A binder for this site on a bacterial polymerase nucleotidyl transferase domain-containing protein faces a mixed chemical problem. Acidic side chains and loop backbone, which need water or polar partners, lie beside hydrophobic side chains that favor burial. All structures here were computed, and every effect on binding is a prediction drawn from them, not a measurement.

Target sequence: MGRKRNLREVNDFLTDKENLALEELVRKIKGLFGTRVRRLVLYGSKVRGDFDEESDIDILVVLDKISDTERKEIWNFADDMILKHGILISPRVIDTEEMATKRRYGILFYREIEKNGMRL

Starting 70-residue minibinder: PSPLARALEQVLADYRSDDPAAQQRALDELRRLMAEYGVNVPLSDEEIIRRPQVMRAIALLVRVDRRLQQ

Here is the predicted structure of the unmutated complex.
Amino acid sequence: MGRKRNLREVNDFLTDKENLALEELVRKIKGLFGTRVRRLVLYGSKVRGDFDEESDIDILVVLDKISDTERKEIWNFADDMILKHGILISPRVIDTEEMATKRRYGILFYREIEKNGMRL
Amino acid sequence: PSPLARALEQVLADYRSDDPAAQQRALDELRRLMAEYGVNVPLSDEEIIRRPQVMRAIALLVRVDRRLQQ
Repeated sequence: MGRKRNLREVNDFLTDKENLALEELVRKIKGLFGTRVRRLVLYGSKVRGDFDEESDIDILVVLDKISDTERKEIWNFADDMILKHGILISPRVIDTEEMATKRRYGILFYREIEKNGMRL
Repeated sequence: PSPLARALEQVLADYRSDDPAAQQRALDELRRLMAEYGVNVPLSDEEIIRRPQVMRAIALLVRVDRRLQQ
């Protein structure tokens, strides 16, 4: 039986306001970084369904290259969602070399994201 | 925006600055706001642990502000 992942199931776990904040953040990241964005993935409790009212939204952001300044820009976009929507989004930001290394060494966390995460 | 919303904007701006004095003012103000509005989030002495606590406290206070504006 194949793995199922569809946007409707993820949307059912996110409130309308959470979806709005997440969509806005994704647009800002894609708008600033363009084709350098290789992956944007929702993971964690909002994909598993074991969240509560205080659960944050976990996302993985994979760029071709990343500087410390660019990492902070992504964190700042996420922090702005707190002020604008009251929605806590927690980005984990890595580059493609780190992702490839983590996958090659079989790091369980990144394998779980690749298997079960929802692409944004 | 409400006075609480303006205070939270300033707290976040100060906390994200590179100025340690501004960061301390943000933490002091955040503690005051939490006490005033009944929000209980511990703030660790360790920055790595404290940052997510700060963001959670701000998020909860934003939610309080929205209830007050109903």

The starting binder, which served as the first working design, met the target through helices 1 and 3.

## Design 1: E9L+R16L

In the working design, E9L+R16L appeared highly unfavorable to predicted binding. In binder helix 1, Glu9 had grazed target Leu83, while Arg16 had formed a salt bridge with target Asp80 and lain against Asn76, hydrogen bonding to its backbone. Leucine can make neither polar interaction, but the variant could not be placed reliably on the target, and the loss could not be assigned to either replacement.

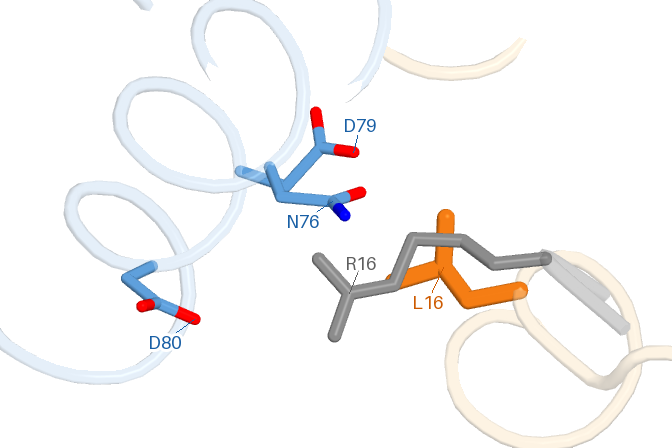
R16L is shown near target Asn76, Asp79 and Asp80, with the old side chain gray, the new one orange and target residues blue. These views use one predicted model apiece and draw its polar contacts as dashes; the text follows the consensus of the predictions, so the two can differ.

## Design 2: L12W

When L12W was introduced, predicted binding declined sharply. Leu12 of binder helix 1 had rested against target Asp79 and Leu83, and with tryptophan no dependable binding arrangement emerged. The indole was probably too bulky for the space between the helices.

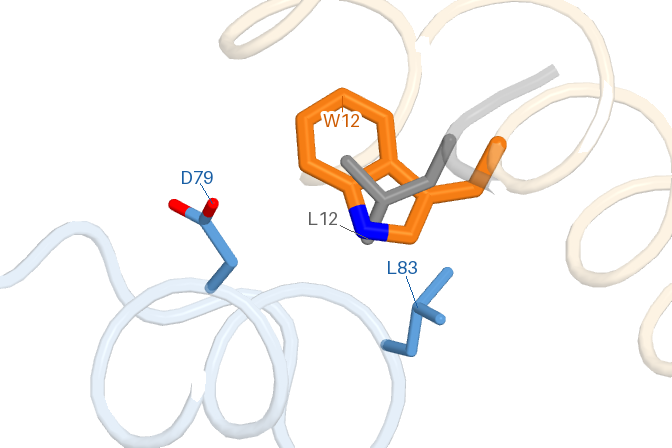
L12W is shown with target Asp79 and Leu83.

## Design 3: R56I

Binding after R56I was predicted to be reduced. Arg56 of binder helix 3 had contacted target Leu88 and hydrogen bonded to the backbone of Glu54. Isoleucine kept only the nonpolar contact, and binder Arg16 also lost its hydrogen bond to target Asn76. Arginine may suit this position because it combines a hydrocarbon stem with a polar tip that reaches the loop.

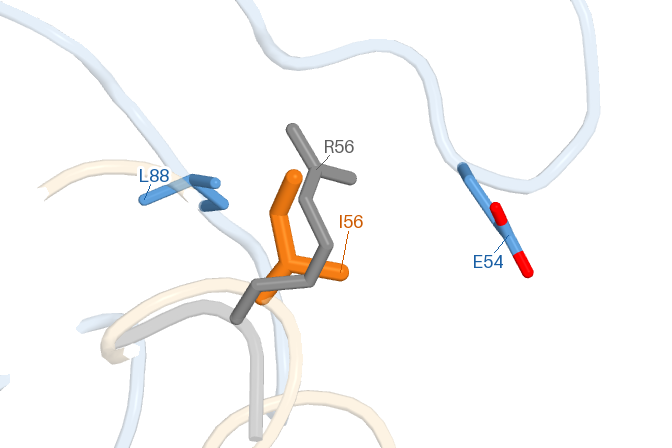
R56I is shown with target Glu54 and Leu88.

## Design 4: R16P

R16P seemed strongly detrimental to modelled binding. It removed the binder side chain that engaged target Asn76 and Asp80, and the complex no longer had a well-defined geometry. Proline also lacks a backbone amide hydrogen and may have disturbed helix 1.

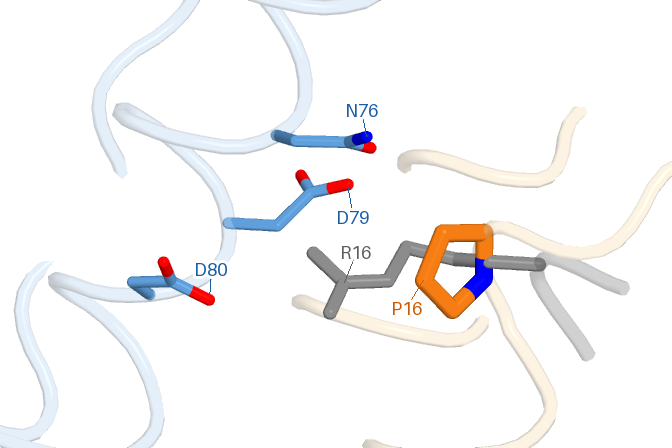
R16P is shown laid onto the earlier design's pose, near target Asn76, Asp79 and Asp80.

## Design 5: L8F

When L8F was introduced, computed binding held steady. In binder helix 1, Leu8 had only brushed target Leu83, whereas phenylalanine settled against it, as did the neighboring Glu9. The added contact brought no evident benefit, and the replacement was not kept.

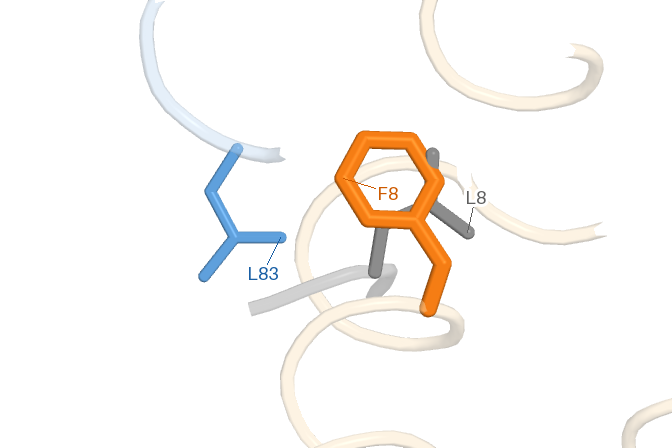
L8F is shown with target Leu83.

## Design 6: L12M+R16L

Predicted binding after L12M+R16L was essentially unchanged. Binder Met12 kept the leucine's contacts with target Asp79 and Leu83 and also reached Ile82. Binder Leu16 gave up the arginine's polar interactions and only skimmed target Asn76 and Asp79, while binder Arg56 gained packing against target Glu54.

Flexible methionine may have offset a loss at position 16, although it was not tested alone. R16L was evidently tolerable in this pairing, unlike in design 1. The pair was not carried forward.

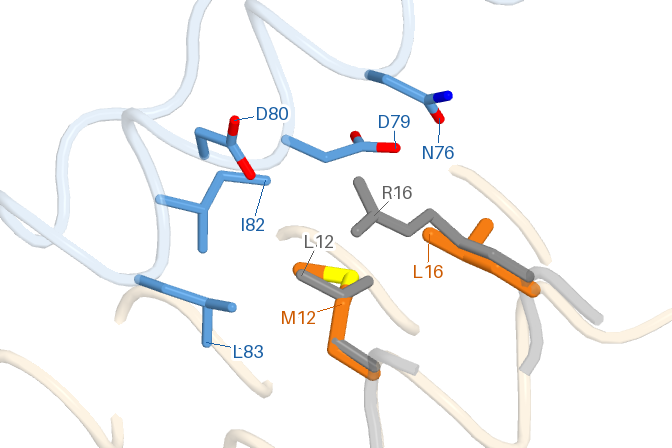
L12M+R16L is shown with target Asn76, Asp79, Asp80, Ile82 and Leu83.

## Design 7: E9R

E9R appeared inconsequential for predicted binding. Binder Arg9 lay more fully against target Leu83 than glutamate had, presumably through its longer stem, and binder Met55 and Val62 gained contacts with target Leu88 and Leu83, respectively. However, binder Arg16 disengaged from target Asn76 and Asp80. Gains and losses may have cancelled, and the working design stayed as it was.

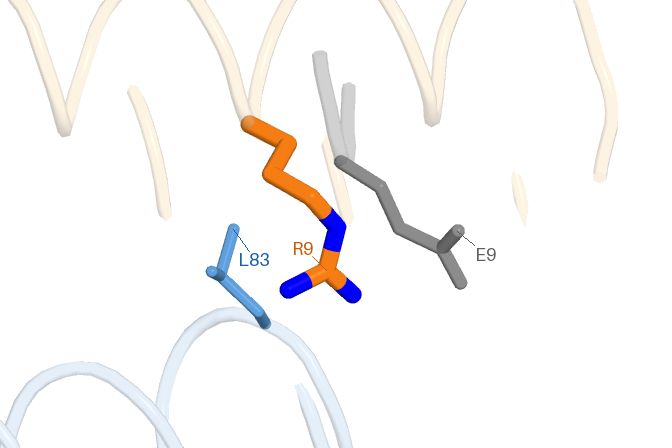
E9R is shown with target Leu83.

## Design 8: L12F+R51D

With L12F+R51D in the working design, modelled binding declined. Binder Phe12 met target Asp79 and Leu83, as leucine had. In helix 3, binder Arg51 had formed a salt bridge with target Asp79, but aspartate made no lasting contact. Binder Arg50 took over that bridge and joined binder Ile49 against target Trp75, while binder Arg16 lost its hydrogen bond.

Reversing a charge beside an acidic surface was a plausible cause of the decline, though the phenylalanine could also have contributed.

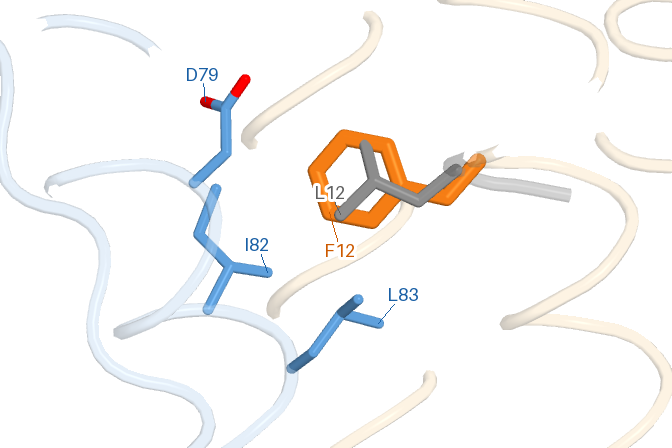
L12F is shown with target Asp79, Ile82 and Leu83.

## Design 9: R66V

Binding after R66V was computed to be about the same. Arg66, late in binder helix 3, had leaned on target His85 and hydrogen bonded to the backbones of Lys84 and His85, but it also sat near the like charge of target Lys17. Valine had no persistent target contact. Elsewhere, binder Ala59 met target Gly86, and binder Arg16 released target Asn76 and Asp80. Relief of repulsion may have balanced the losses. The replacement was not adopted.

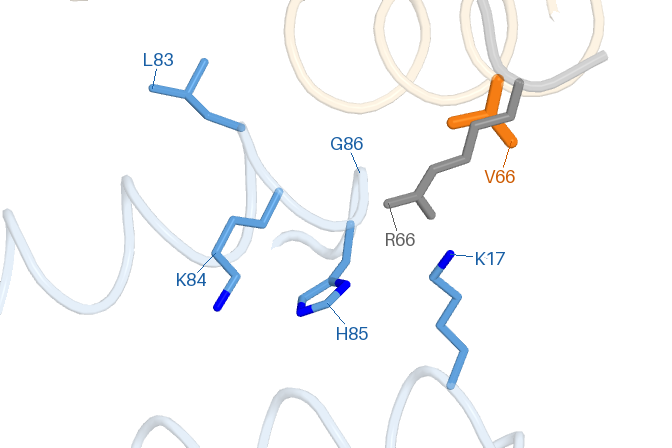
R66V is shown with target Lys17, Lys84, His85 and neighboring residues.

## Design 10: R56F+V62F

R56F+V62F seemed unfavorable to predicted binding. Binder Phe56 retained contact with target Leu88 but could not hydrogen bond to Glu54. Further along helix 3, binder Val62 had covered target Gly86, whereas Phe62 met Ile82 and Leu83. Binder Ile58 lost contact with target Ile82, and binder Arg66 lost its bond to target Lys84 and its packing against His85.

New contacts from binder Arg51 to target Trp75 and from binder Arg63 to target Glu54 did not compensate. The result agreed with design 3 on the value of Arg56, although crowding by Phe62 was also possible.

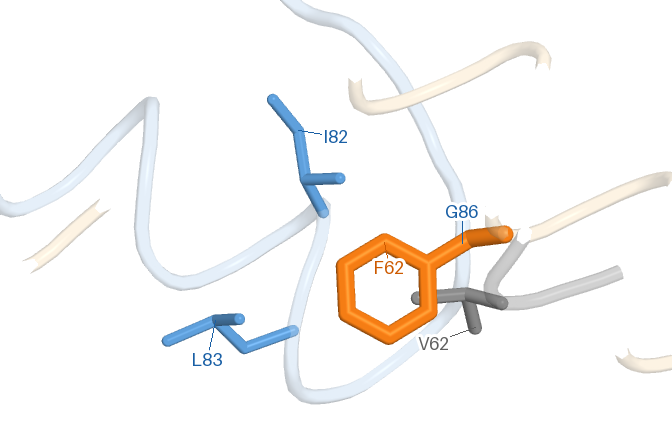
V62F is shown with target Ile82, Leu83 and Gly86.

## Design 11: I58V+R63L

When I58V+R63L was introduced into helix 3, computed binding fell. Shortening binder Ile58 left only a marginal contact with target Ile82. Binder Arg63 had lightly touched target Glu53 and Gly86, and leucine grazed only Gly86. In helix 1, binder Leu12 lost contact with target Asp79, and binder Arg16 lost its hydrogen bond. Looser packing and the removal of a positive charge near the acidic loop were both possible causes.

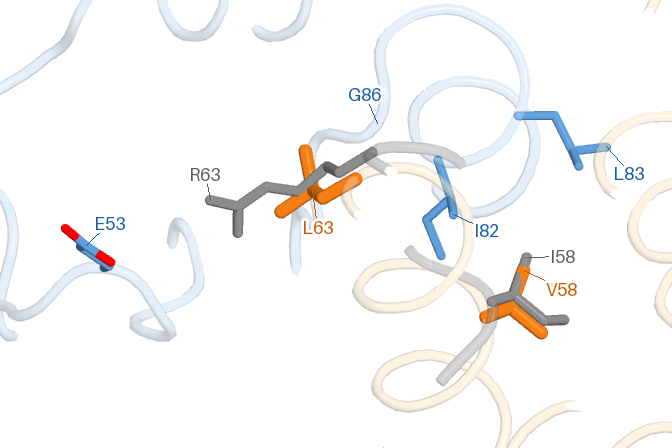
I58V+R63L is shown with target Glu53, Ile82, Leu83 and Gly86.

## Design 12: R63K+L68M

Binding after R63K+L68M was predicted to be improved. Where arginine had made only glancing contacts, binder Lys63 hydrogen bonded to the backbone of target Glu53. Binder position 68, near the end of helix 3, had no stable target contact as either leucine or methionine. Binder Glu9 and Arg51 also gained packing against target Leu83 and Trp75, respectively.

The new hydrogen bond offered the simplest explanation, but neither replacement was tested alone. Both entered the working design.

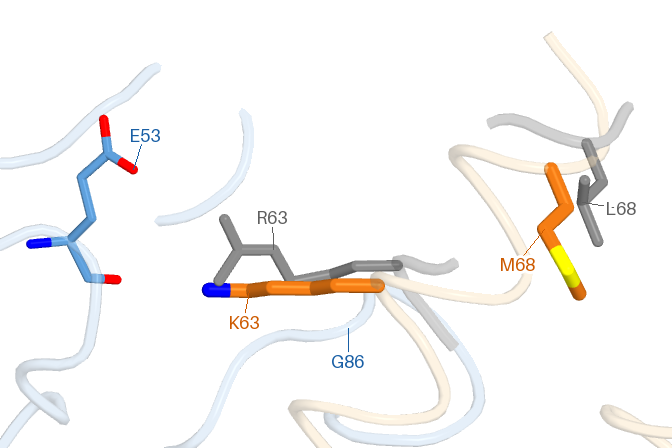
R63K+L68M is shown with target Glu53 and Gly86.

## Design 13: R16S

Placed in the new working design, R16S appeared very unfavorable to modelled binding. Binder Ser16 lost the arginine's interactions with target Asn76 and Asp80 and scarcely reached Asp79. Designs 6, 7 and 9 had tolerated losing those interactions, but each had gained contacts elsewhere and kept a larger side chain here. Serine probably cost more because nothing compensated, and it also favors helices less than arginine or leucine does.

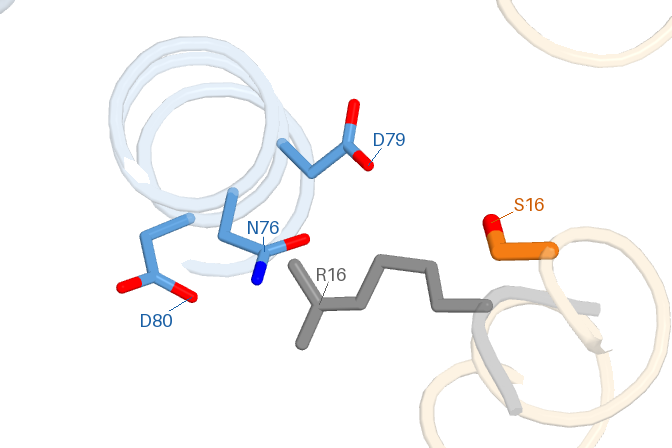
R16S is shown with target Asn76, Asp79 and Asp80.

## Design 14: A5F

When A5F was introduced, predicted binding improved. Ala5, early in binder helix 1, had made no sustained contact, whereas phenylalanine reached target Leu83. The ring probably buried more of that hydrophobic side chain, and no existing contact was lost. Phenylalanine at binder position 8 had met the same residue without benefit, suggesting that the ring's placement mattered. A5F was carried forward.

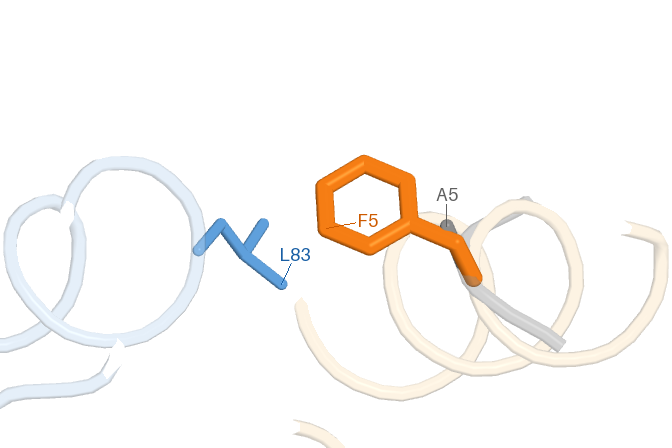
A5F is shown with target Leu83.

## Design 15: R66K

Computed binding after R66K was greatly reduced. Binder Lys66 only brushed target His85 and Gly86, losing the arginine's packing and its hydrogen bonds to the Lys84 and His85 backbones. Lysine preserves the charge but lacks arginine's reach and broad hydrogen-bonding tip. Valine had lost the same interactions with little effect in an earlier working design, however, so the contacts alone did not explain the large decline.

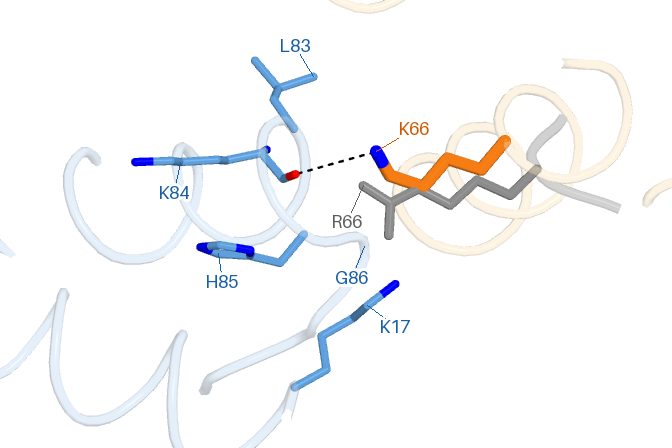
R66K is shown with target Lys17, Leu83, Lys84, His85 and Gly86.

## Design 16: A59F

A59F seemed favorable to predicted binding. Ala59 of binder helix 3 had hardly reached target Ile82 and Leu88, whereas phenylalanine lay against Glu54, Gly86, Ile87 and Leu88. The ring apparently filled unused space between two target loops. Binder Arg51 also gained a hydrogen bond to target Asn76, while binder Arg66 lost its packing against target His85. The replacement was kept.

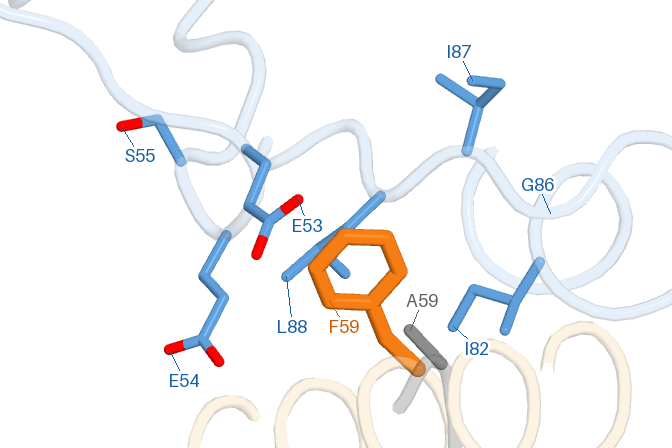
A59F is shown with target Glu54, Gly86, Ile87, Leu88 and nearby residues.

## The final design

The best design overall carried A5F+A59F+R63K+L68M. It was predicted to bind far better than the starting design, and its interface was modelled with confidence.

Final sequence: PSPLFRALEQVLADYRSDDPAAQQRALDELRRLMAEYGVNVPLSDEEIIRRPQVMRAIFLLVKVDRRMQQ

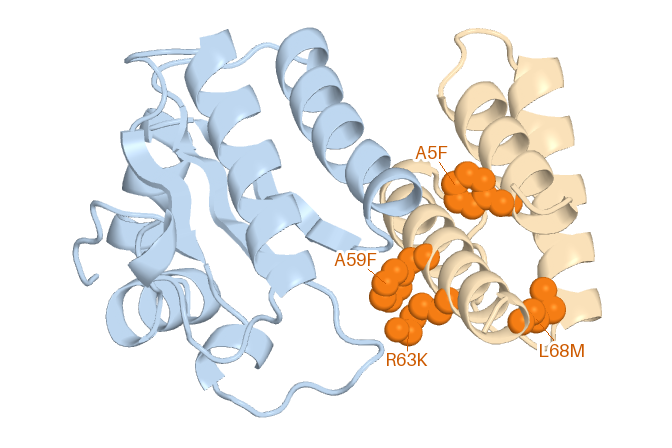
The final complex is shown with the target pale blue, the binder pale orange and the side chains that differ from the start as orange spheres.

## What the target wants from a binder

The predictions favored a hydrophobic center over target Ile82, Leu83 and Leu88. Binder Leu12 and Met55 supplied medium-sized nonpolar side chains, and phenylalanines at positions 5 and 59 extended the packing where alanine had made little or no contact.

Around that center, they favored long, positively charged hydrogen-bond donors. Binder Arg16 and Arg51 paired with target Asp80 and Asp79, while binder Arg56, Lys63 and Arg66 reached the backbones of target Glu54, Glu53 and His85, respectively. In the final design, Arg56 also formed a salt bridge with target Glu54.

The predictions argued against tryptophan at binder position 12, proline or serine at 16, nonpolar residues at 56 and lysine at 66. Leucines at both 9 and 16, phenylalanine at 12 or 62, aspartate at 51, valine at 58 and leucine at 63 also warranted caution, though that evidence came only from paired replacements. Overall, added bulk was favored where it filled open space at positions 5 and 59 and left the charged contacts around it in place.